The target is an acyl carrier protein from Flavobacteriaceae: METEERYQKLKEIIKIYLPEDVSILEVTNESHFINELNINSANLVDIVLDVEDAFDITLENEDMDQMLTVNDALQIIQNKLDAK

The starting binder is a nanobody: DVQLVESGGGLVQAGGSLRLSCAASGFTSDDYEDYWGRQAPGKGREWVSGISPDGTDTAYASSVKGRFTISRDNAKNTLYLQMNNLKPEDTALYYCVKFGLIPYGDTDYLRMSLYWGQGTQVTVSS

The two are predicted to dock like this:
């Protein structure tokens, strides 16, 4: 899967769960999921499940330890796709 | 040493009931939100139900609302799912999830802490 395609798929998922006061236009590769995007915990679980479904991958707690920003998520997704 | 162990699955006739348990160990806090998820054959993981850390707020997927009841017993570190009026489409591997926000190292940043159990199989025959 191409880098741009992964990015657009991830942004479409994030857009669903952004708080009303955060625009998808404010989201960058450097955006921090929790500290900058203010996504609540229930929606974060939904994002993880939607990512697993969209990319047909499984995310583990070890992946979460390293997933702070959008770019971290993109790299983790690529690593999981490569390991398939 | 964190562990989640589901139990209570099995084979049941349509219309029947099962009660699933998820025993948690190695968690140092009760501040986790708990969820039940499921994975039907040939499908991705699906959210089923969630419960707040103190047990006061619950939520359900529309496909199970009115039939399933989530609960937790923090003194026993155990999560439950009471499943009534089971249907063949409820056939899946059911797993518990703990989700929390915890400090990232010595920083002011938070990270996600998300644990899945291995699952317990529920099979509903027609």
């Amino acid at each position: 899967m191409e880098t741009e395609e992964r990015y657009q798929k991830l942004k479409e998922i994030i857009k669903i769960y952004l708080p009303e006061d955060v625009s998808i236009l404010e989201v960058t590769n450097e955006s921090h999921f929790i500290n900058e995007l203010n996504i609540n915990s229930a929606n974060l679980v939904d994002i993880v499940l939607d990512v697993e479904d969209a990319f047909d991958i499984t995310l583990e707690n070890e992946d979460m330890d390293q997933m702070l920003t959008v770019n971290d998520a993109l790299q983790i997704i690529q690593n999981k796709l490569d390991a398939k | 040493d964190v562990q989640l162990v589901e139990s209570g699955g099995g084979l049941v006739q349509a219309g029947g009931s099962l009660r699933l348990s998820c025993a948690a160990s190695g968690f140092t806090s009760d501040d986790y939100e708990d969820y039940w998820g499921r994975q039907a054959p040939g499908k991705g993981r699906e959210w089923v139900s969630g419960i707040s850390p103190d047990g006061t707020d619950t939520a359900y997927a529309s496909s199970v609302k009115g039939r399933f009841t989530i609960s937790r017993d923090n003194a026993k570190n155990t999560l439950y799912l009471q499943m009534n009026n089971l249907k063949p489409e409820d056939t899946a591997l059911y797993y518990c999830v703990k989700f929390g926000l915890i400090p990232y190292g010595d920083t002011d940043y938070l990270r996600m802490s998300l644990y899945w159990g291995q699952g317990t199989q529920v099979t509903v025959s027609s």

The site is largely helical. It includes the target's hydrophobic I34, L44, V45, V48, L49 and M64, polar N35, S41 and N61, and acidic E52 and D65, with H32, M67 and L68 in loops. The nanobody meets it mostly through CDR3, with help from CDR1 and the framework. Residues are numbered sequentially along each chain, not by an antibody scheme.

Every structure and binding outcome here is a computer prediction, not a measurement. Each mutant is made from, and compared with, the best design so far, called the parent sequence. Swaps are always in the binder.

Binder F99 rests on target S41, L44 and V45, and Y115 hydrogen-bonds to target N61. Are F99L and Y115R a good or a bad idea for binding?

Neither, really. Predicted binding holds about steady, and the parent sequence stays. R115 trades the hydrogen bond for a salt bridge to target D65, while L99 loses target V45 and binder L114 loses target V48. The gain and losses may roughly cancel.

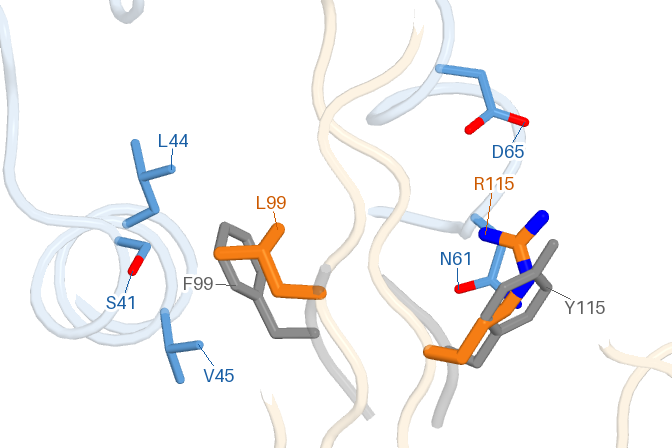
F99L and Y115R near target L44, V45, N61 and D65, with old side chains gray, new ones orange and target residues blue. Here and below, any dashes link polar atoms that lie close in one sampled model; only those that persist from model to model count as bonds in the text.

Besides those contacts of F99 and Y115, binder L101 touches target I34, and L114 touches target V48 and M64, with a backbone hydrogen bond to N61. Do F99M, L101I, L114M and Y115F leave binding unchanged?

No, predicted binding goes up sharply, and this mutant becomes the parent sequence. M99 keeps the old contacts, I101 adds target S41 and M114 adds target V45, although positions 114 and 115 lose their hydrogen bonds to N61. Binder R45 and D108 gain hydrogen bonds to target L59 and N35, respectively. Flexible methionines may fit this hydrophobic surface more closely, but no single swap can take the credit.

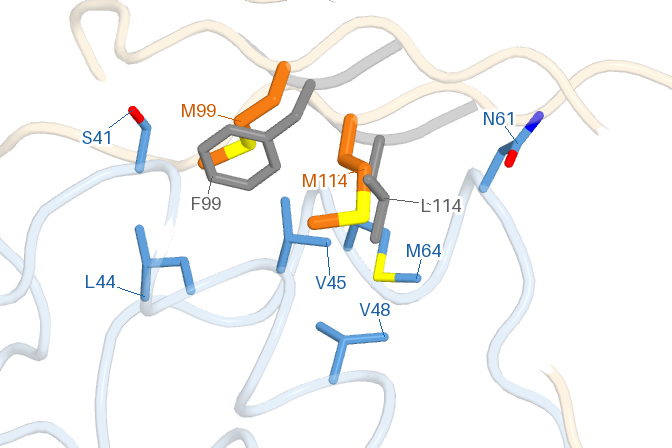
L114M and F99M beside target L44, V45, V48 and M64.

Binder D30 has no steady partner, and R111 forms a salt bridge with target D65. Is this binder improved by D30S and R111K?

It appears so: predicted binding rises, and both swaps enter the parent sequence. K111 keeps the salt bridge, S30 makes no lasting contact, and binder D108 and L110 lose some contact with target N35. The contacts do not explain the gain, though shedding a negative charge may suit an acidic target.

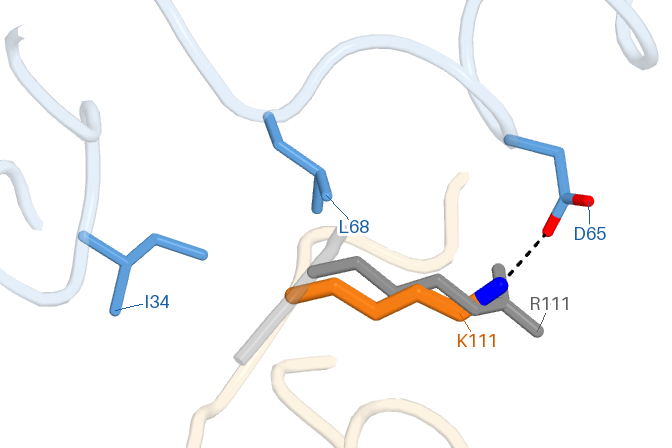
R111K with target I34, D65 and L68.

Binder Y35 lies against target V45 and F115 against target N61, while L110 touches target I34 and hydrogen-bonds through its backbone to N35. Would Y35F, L110Y and F115S be a good idea or a bad one?

A bad one, by the prediction; binding drops, and the parent sequence stays. F35 still meets V45, but Y110 keeps only the backbone bond, S115 hardly reaches N61, and binder K111 loses its salt bridge. These losses together probably account for the decline.

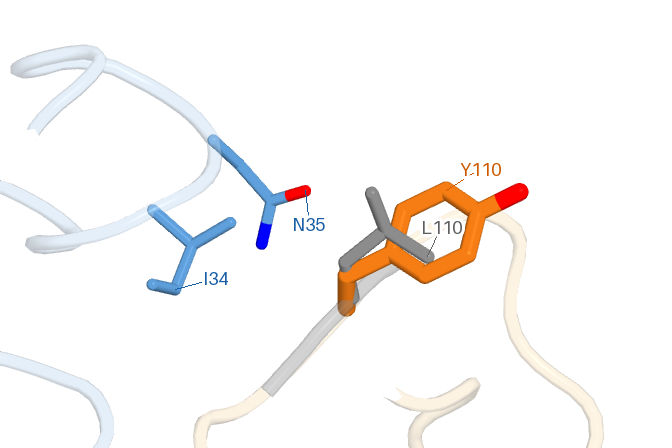
L110Y next to target I34 and N35.

Binder Y104 contacts target L68, Y109 contacts target H32 and N35, and M112 sits among target L44, M64 and M67. Is binding unchanged by Y104F, Y109F and M112E?

No, predicted binding falls steeply, and the swaps are dropped. The mutant cannot be placed reliably on the target, so its contacts are unknown. Burying a glutamate among hydrophobic side chains is a likely cost, though the two lost hydroxyls could also matter.

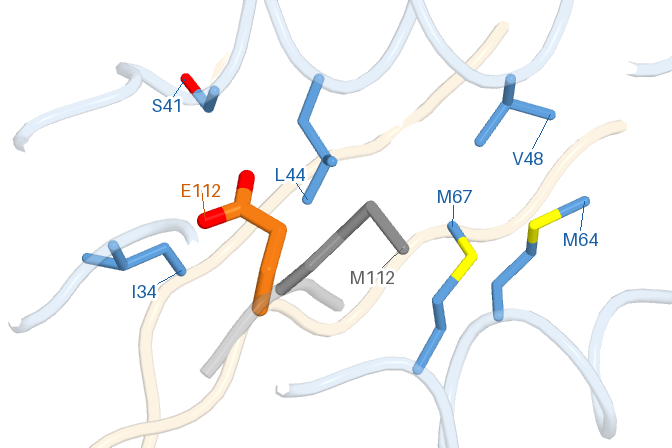
M112E amid target L44, V48, M64 and M67.

None of binder D34, I102 and D108 has a steady contact with the target. Do D34M, I102V and D108G improve this binder?

They appear to: predicted binding rises greatly, giving a new parent sequence. M34 and V102 have no steady partners either, and G108 only grazes target N35, so their contacts offer no explanation. Removing two aspartates may ease repulsion from the acidic target, or the swaps may help CDR3 adopt its bound shape.

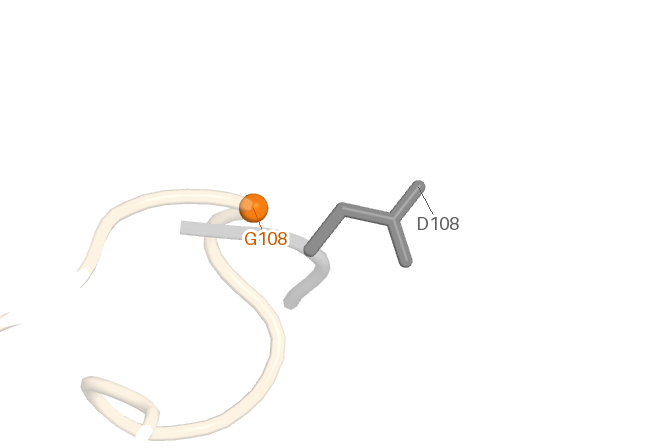
Close-up of D108G, with no target residue near enough to be drawn.

Binder K111 now touches target L68 as well as pairing with D65. Y104 also meets L68, and Y109 meets target H32 and N35. Good idea or bad idea: Y104W, Y109A and K111I?

Bad idea; modelled binding drops a long way, and the parent sequence is kept. W104 still touches L68, and I111 lies against target Q66, M67 and L68, but the salt bridge is gone. A109 loses H32 and only brushes N35 and L68. The new packing apparently cannot make up for a lost charge pair and aromatic ring.

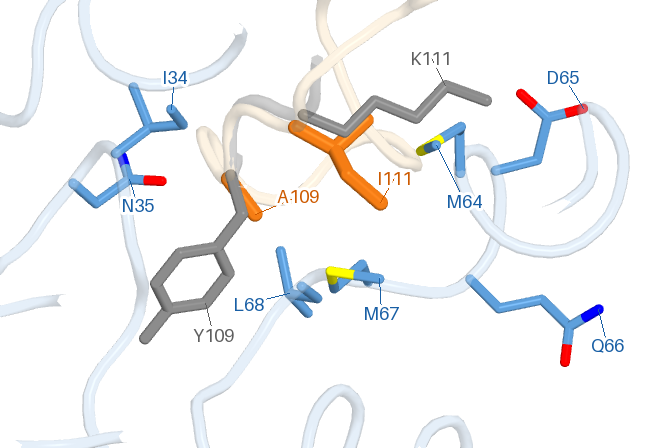
K111I and Y109A near target N35, D65, M67 and L68.

Binder Y35 touches target V45, and Y104 touches target L68. M112 and M114 share target V48 and M64, with M112 also reaching L44 and M67, and M114 reaching V45. Do Y35H, Y104I, M112S and M114F leave binding as it is?

No, predicted binding is far weaker, with no dependable pose, and the parent sequence stands. Serine is probably too small and polar to fill the space at 112, and a rigid ring may fit poorly at 114, but the four effects cannot be separated.

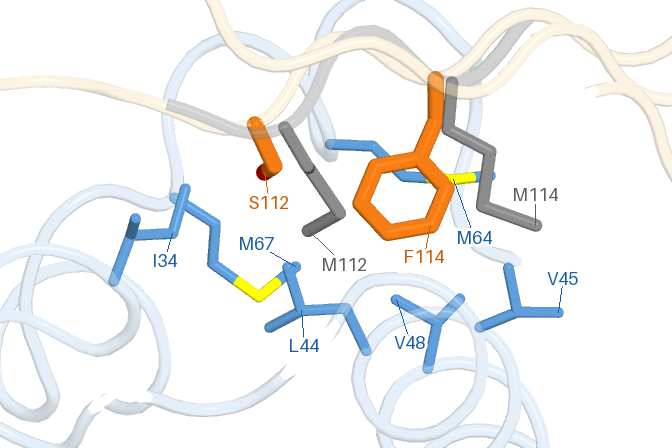
M114F and M112S facing target L44, V45, V48, M64 and M67.

Binder I101 meets target I34 and S41, M114 covers target V45, V48 and M64, and F115 leans on target N61. Is the binder improved by I101L, M114D and F115L?

It appears not; predicted binding worsens greatly, no clear pose emerges, and the swaps are discarded. Leucine at 101 was compatible with the starting complex, so suspicion falls more on D114, which offers a charge to a hydrophobic patch.

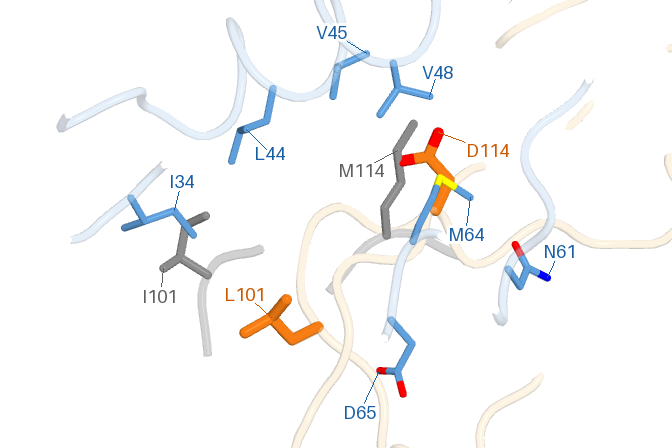
I101L and M114D overlaid on the parent pose, near target I34, V45, V48 and M64.

Binder I101 and L110 both press on target I34, and Y104 presses on target L68. Are I101G, Y104A and L110F a good or a bad idea?

A bad idea in the model, where binding drops heavily and the pose is uncertain. The parent sequence remains. Glycine and alanine remove most of the surface that covered I34 and L68 from those positions, and phenylalanine may suit 110 poorly, as tyrosine seemed to.

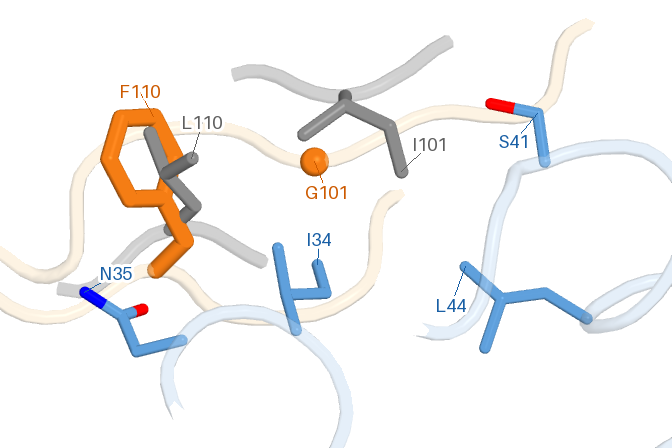
L110F and I101G beside target I34, N35, S41 and L44.

Binder L110 engages target I34 and N35, K111 engages target D65 and L68, and M114 lies on target V45, V48 and M64. Does binding stay the same with L110Q, K111Y and M114D?

No, it is predicted to go far down, and the parent sequence is retained. Without a trustworthy pose, the reasons are inferences: two hydrophobic side chains turn polar, and tyrosine cannot form the salt bridge.

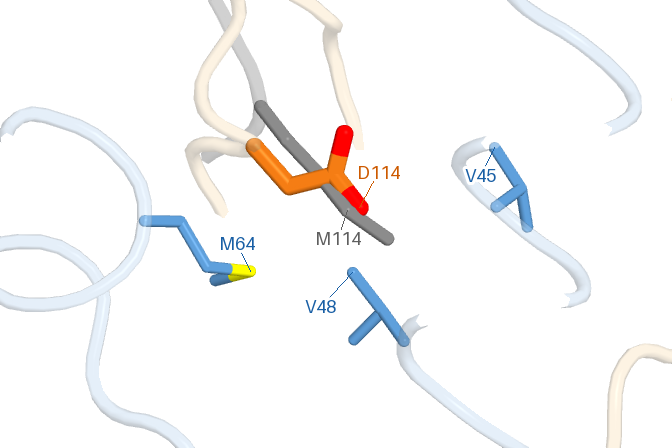
M114D overlaid on the parent pose, with target V45, V48 and M64.

Binder E33 hydrogen-bonds to target S41, K111 pairs with target D65 and touches L68, and F115 contacts target N61. Do E33S, K111W and F115H make a better binder?

It appears not; computed binding is much worse, the mutant has no convincing placement, and the parent sequence stays. Serine may be too short to reach S41, while tryptophan puts uncharged bulk where a positive charge met D65.

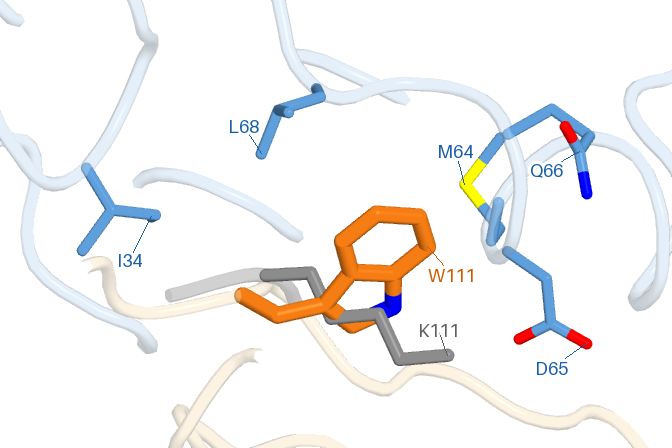
K111W near target M64, D65, Q66 and L68.

Binder Y109, L110 and K111 form a stretch that contacts target H32, I34, N35, D65 and L68. Good or bad for binding: Y109K, L110N and K111N?

Bad; expected binding drops sharply, with the pose left unresolved, and none of the swaps is kept. Asparagine can still make a backbone hydrogen bond, but it supplies neither leucine's hydrophobic surface nor lysine's charge. Losing the ring at 109 may add to the cost.

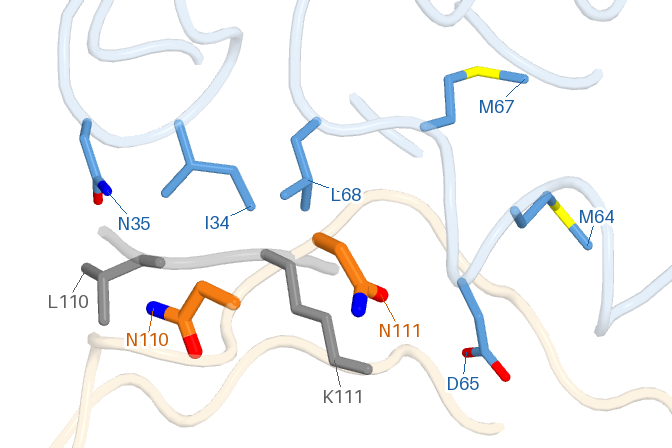
K111N and L110N with target I34, N35, D65 and L68.

Binder E33 bonds to target S41, I101 and L110 flank target I34, and Y104 rests on target L68. Do E33D, I101A, Y104Q and L110W leave binding unchanged?

No, predicted binding goes down markedly, no pose is credible, and the parent sequence stands. Shrinking one partner of I34 while enlarging the other may spoil the fit, though the shorter acid at 33 or the amide at 104 could also be responsible.

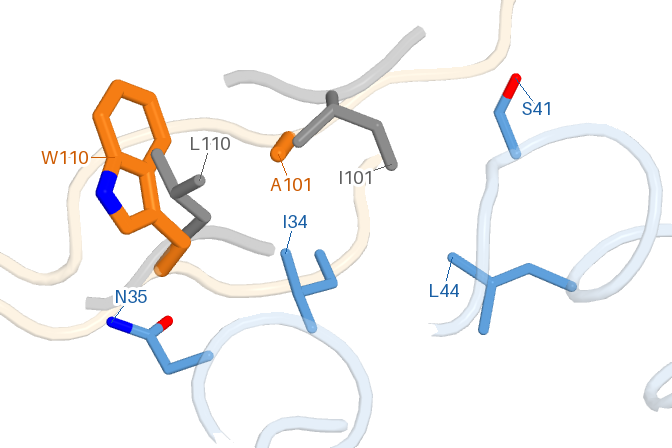
L110W and I101A around target I34, N35 and S41.

Binder Y109 touches target H32 and N35, L110 touches target I34 and bonds to N35, and M112 spans target L44, V48, M64 and M67. Is this binder improved by Y109F, L110K and M112L?

It appears not; modelled binding is far worse, so the parent sequence stays. F109 and K110 preserve the old contacts, but L112 retains only L44. Binder M99 loses target L44 and W47 loses target L49, although K111 gains a hydrogen bond to the backbone of target D65. Branched leucine may lack the reach of methionine here, though the other swaps are not ruled out.

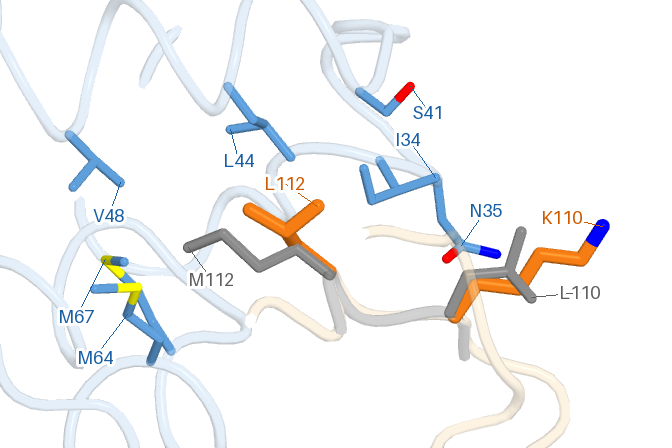
M112L and L110K near target I34, L44, V48, M64 and M67.

Binder E33 hydrogen-bonds to target S41, and Y104 sits against target L68. Are E33A and Y104W a good idea or a bad one?

A bad one; predicted affinity falls substantially, and the parent sequence is kept. W104 still meets L68, but A33 has no steady contact, and binder W47 loses target L49. The missing hydrogen bond is a plausible cause, yet the other mutant containing W104 also fared poorly.

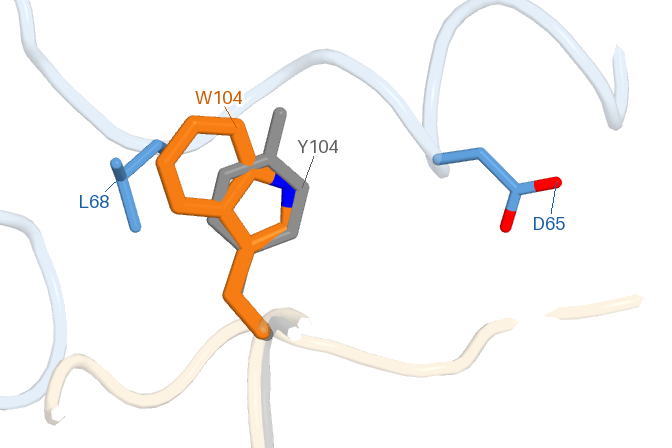
Y104W beside target D65 and L68.

Binder Y35 contacts target V45, K111 contacts target D65 and L68, and F115 contacts target N61. Is binding left unchanged by Y35D, K111Y and F115L?

No, predicted binding declines steeply, the pose is unreliable, and the swaps are rejected. The mutant adds a negative charge where a ring covered V45 and removes the positive partner of D65, both probably unwelcome on this surface.

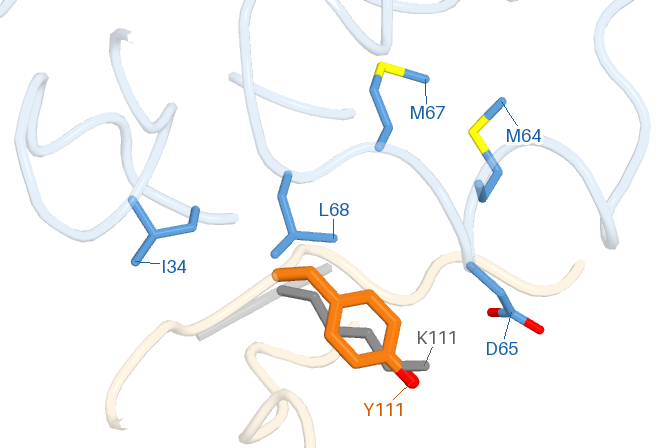
K111Y with target M64, D65, M67 and L68.

The best design overall carries D30S, D34M, F99M, L101I, I102V, D108G, R111K, L114M and Y115F. It has a confidently modelled interface and is predicted to bind far better than the start: DVQLVESGGGLVQAGGSLRLSCAASGFTSSDYEMYWGRQAPGKGREWVSGISPDGTDTAYASSVKGRFTISRDNAKNTLYLQMNNLKPEDTALYYCVKMGIVPYGDTGYLKMSMFWGQGTQVTVSS

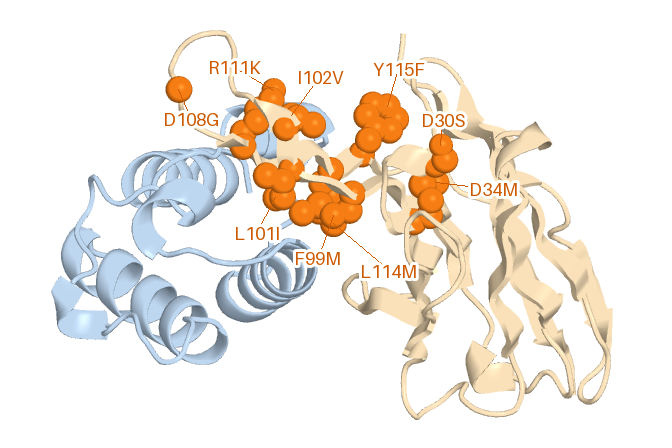
The whole final complex, with the target pale blue, the binder pale orange and side chains that differ from the start as orange spheres.

Because swaps always came in groups, preferences at single positions are inferences. The predictions favor flexible hydrophobic side chains over the target's L44, V45, V48, M64 and M67, supplied by methionines at binder 99, 112 and 114. They favor aliphatic residues at 101 and 110 around target I34, a positive charge at 111 for target D65, and glutamate at 33 for target S41.

Around this center, the favored design keeps tyrosines at 35, 104 and 109, against target V45, L68 and H32 with N35, respectively, and phenylalanine at 115 against target N61. In the binder's framework, R45 pairs with target E52, while W47 and W116 cover target L49.

The predictions argue against polar or charged residues at 112 and 114, aromatic rings at 110, very small residues at 101, and loss of the charge at 111. They also lean against aspartates with no target partner, since both improved mutants that removed them did so without any clear gain in contacts at the swapped positions.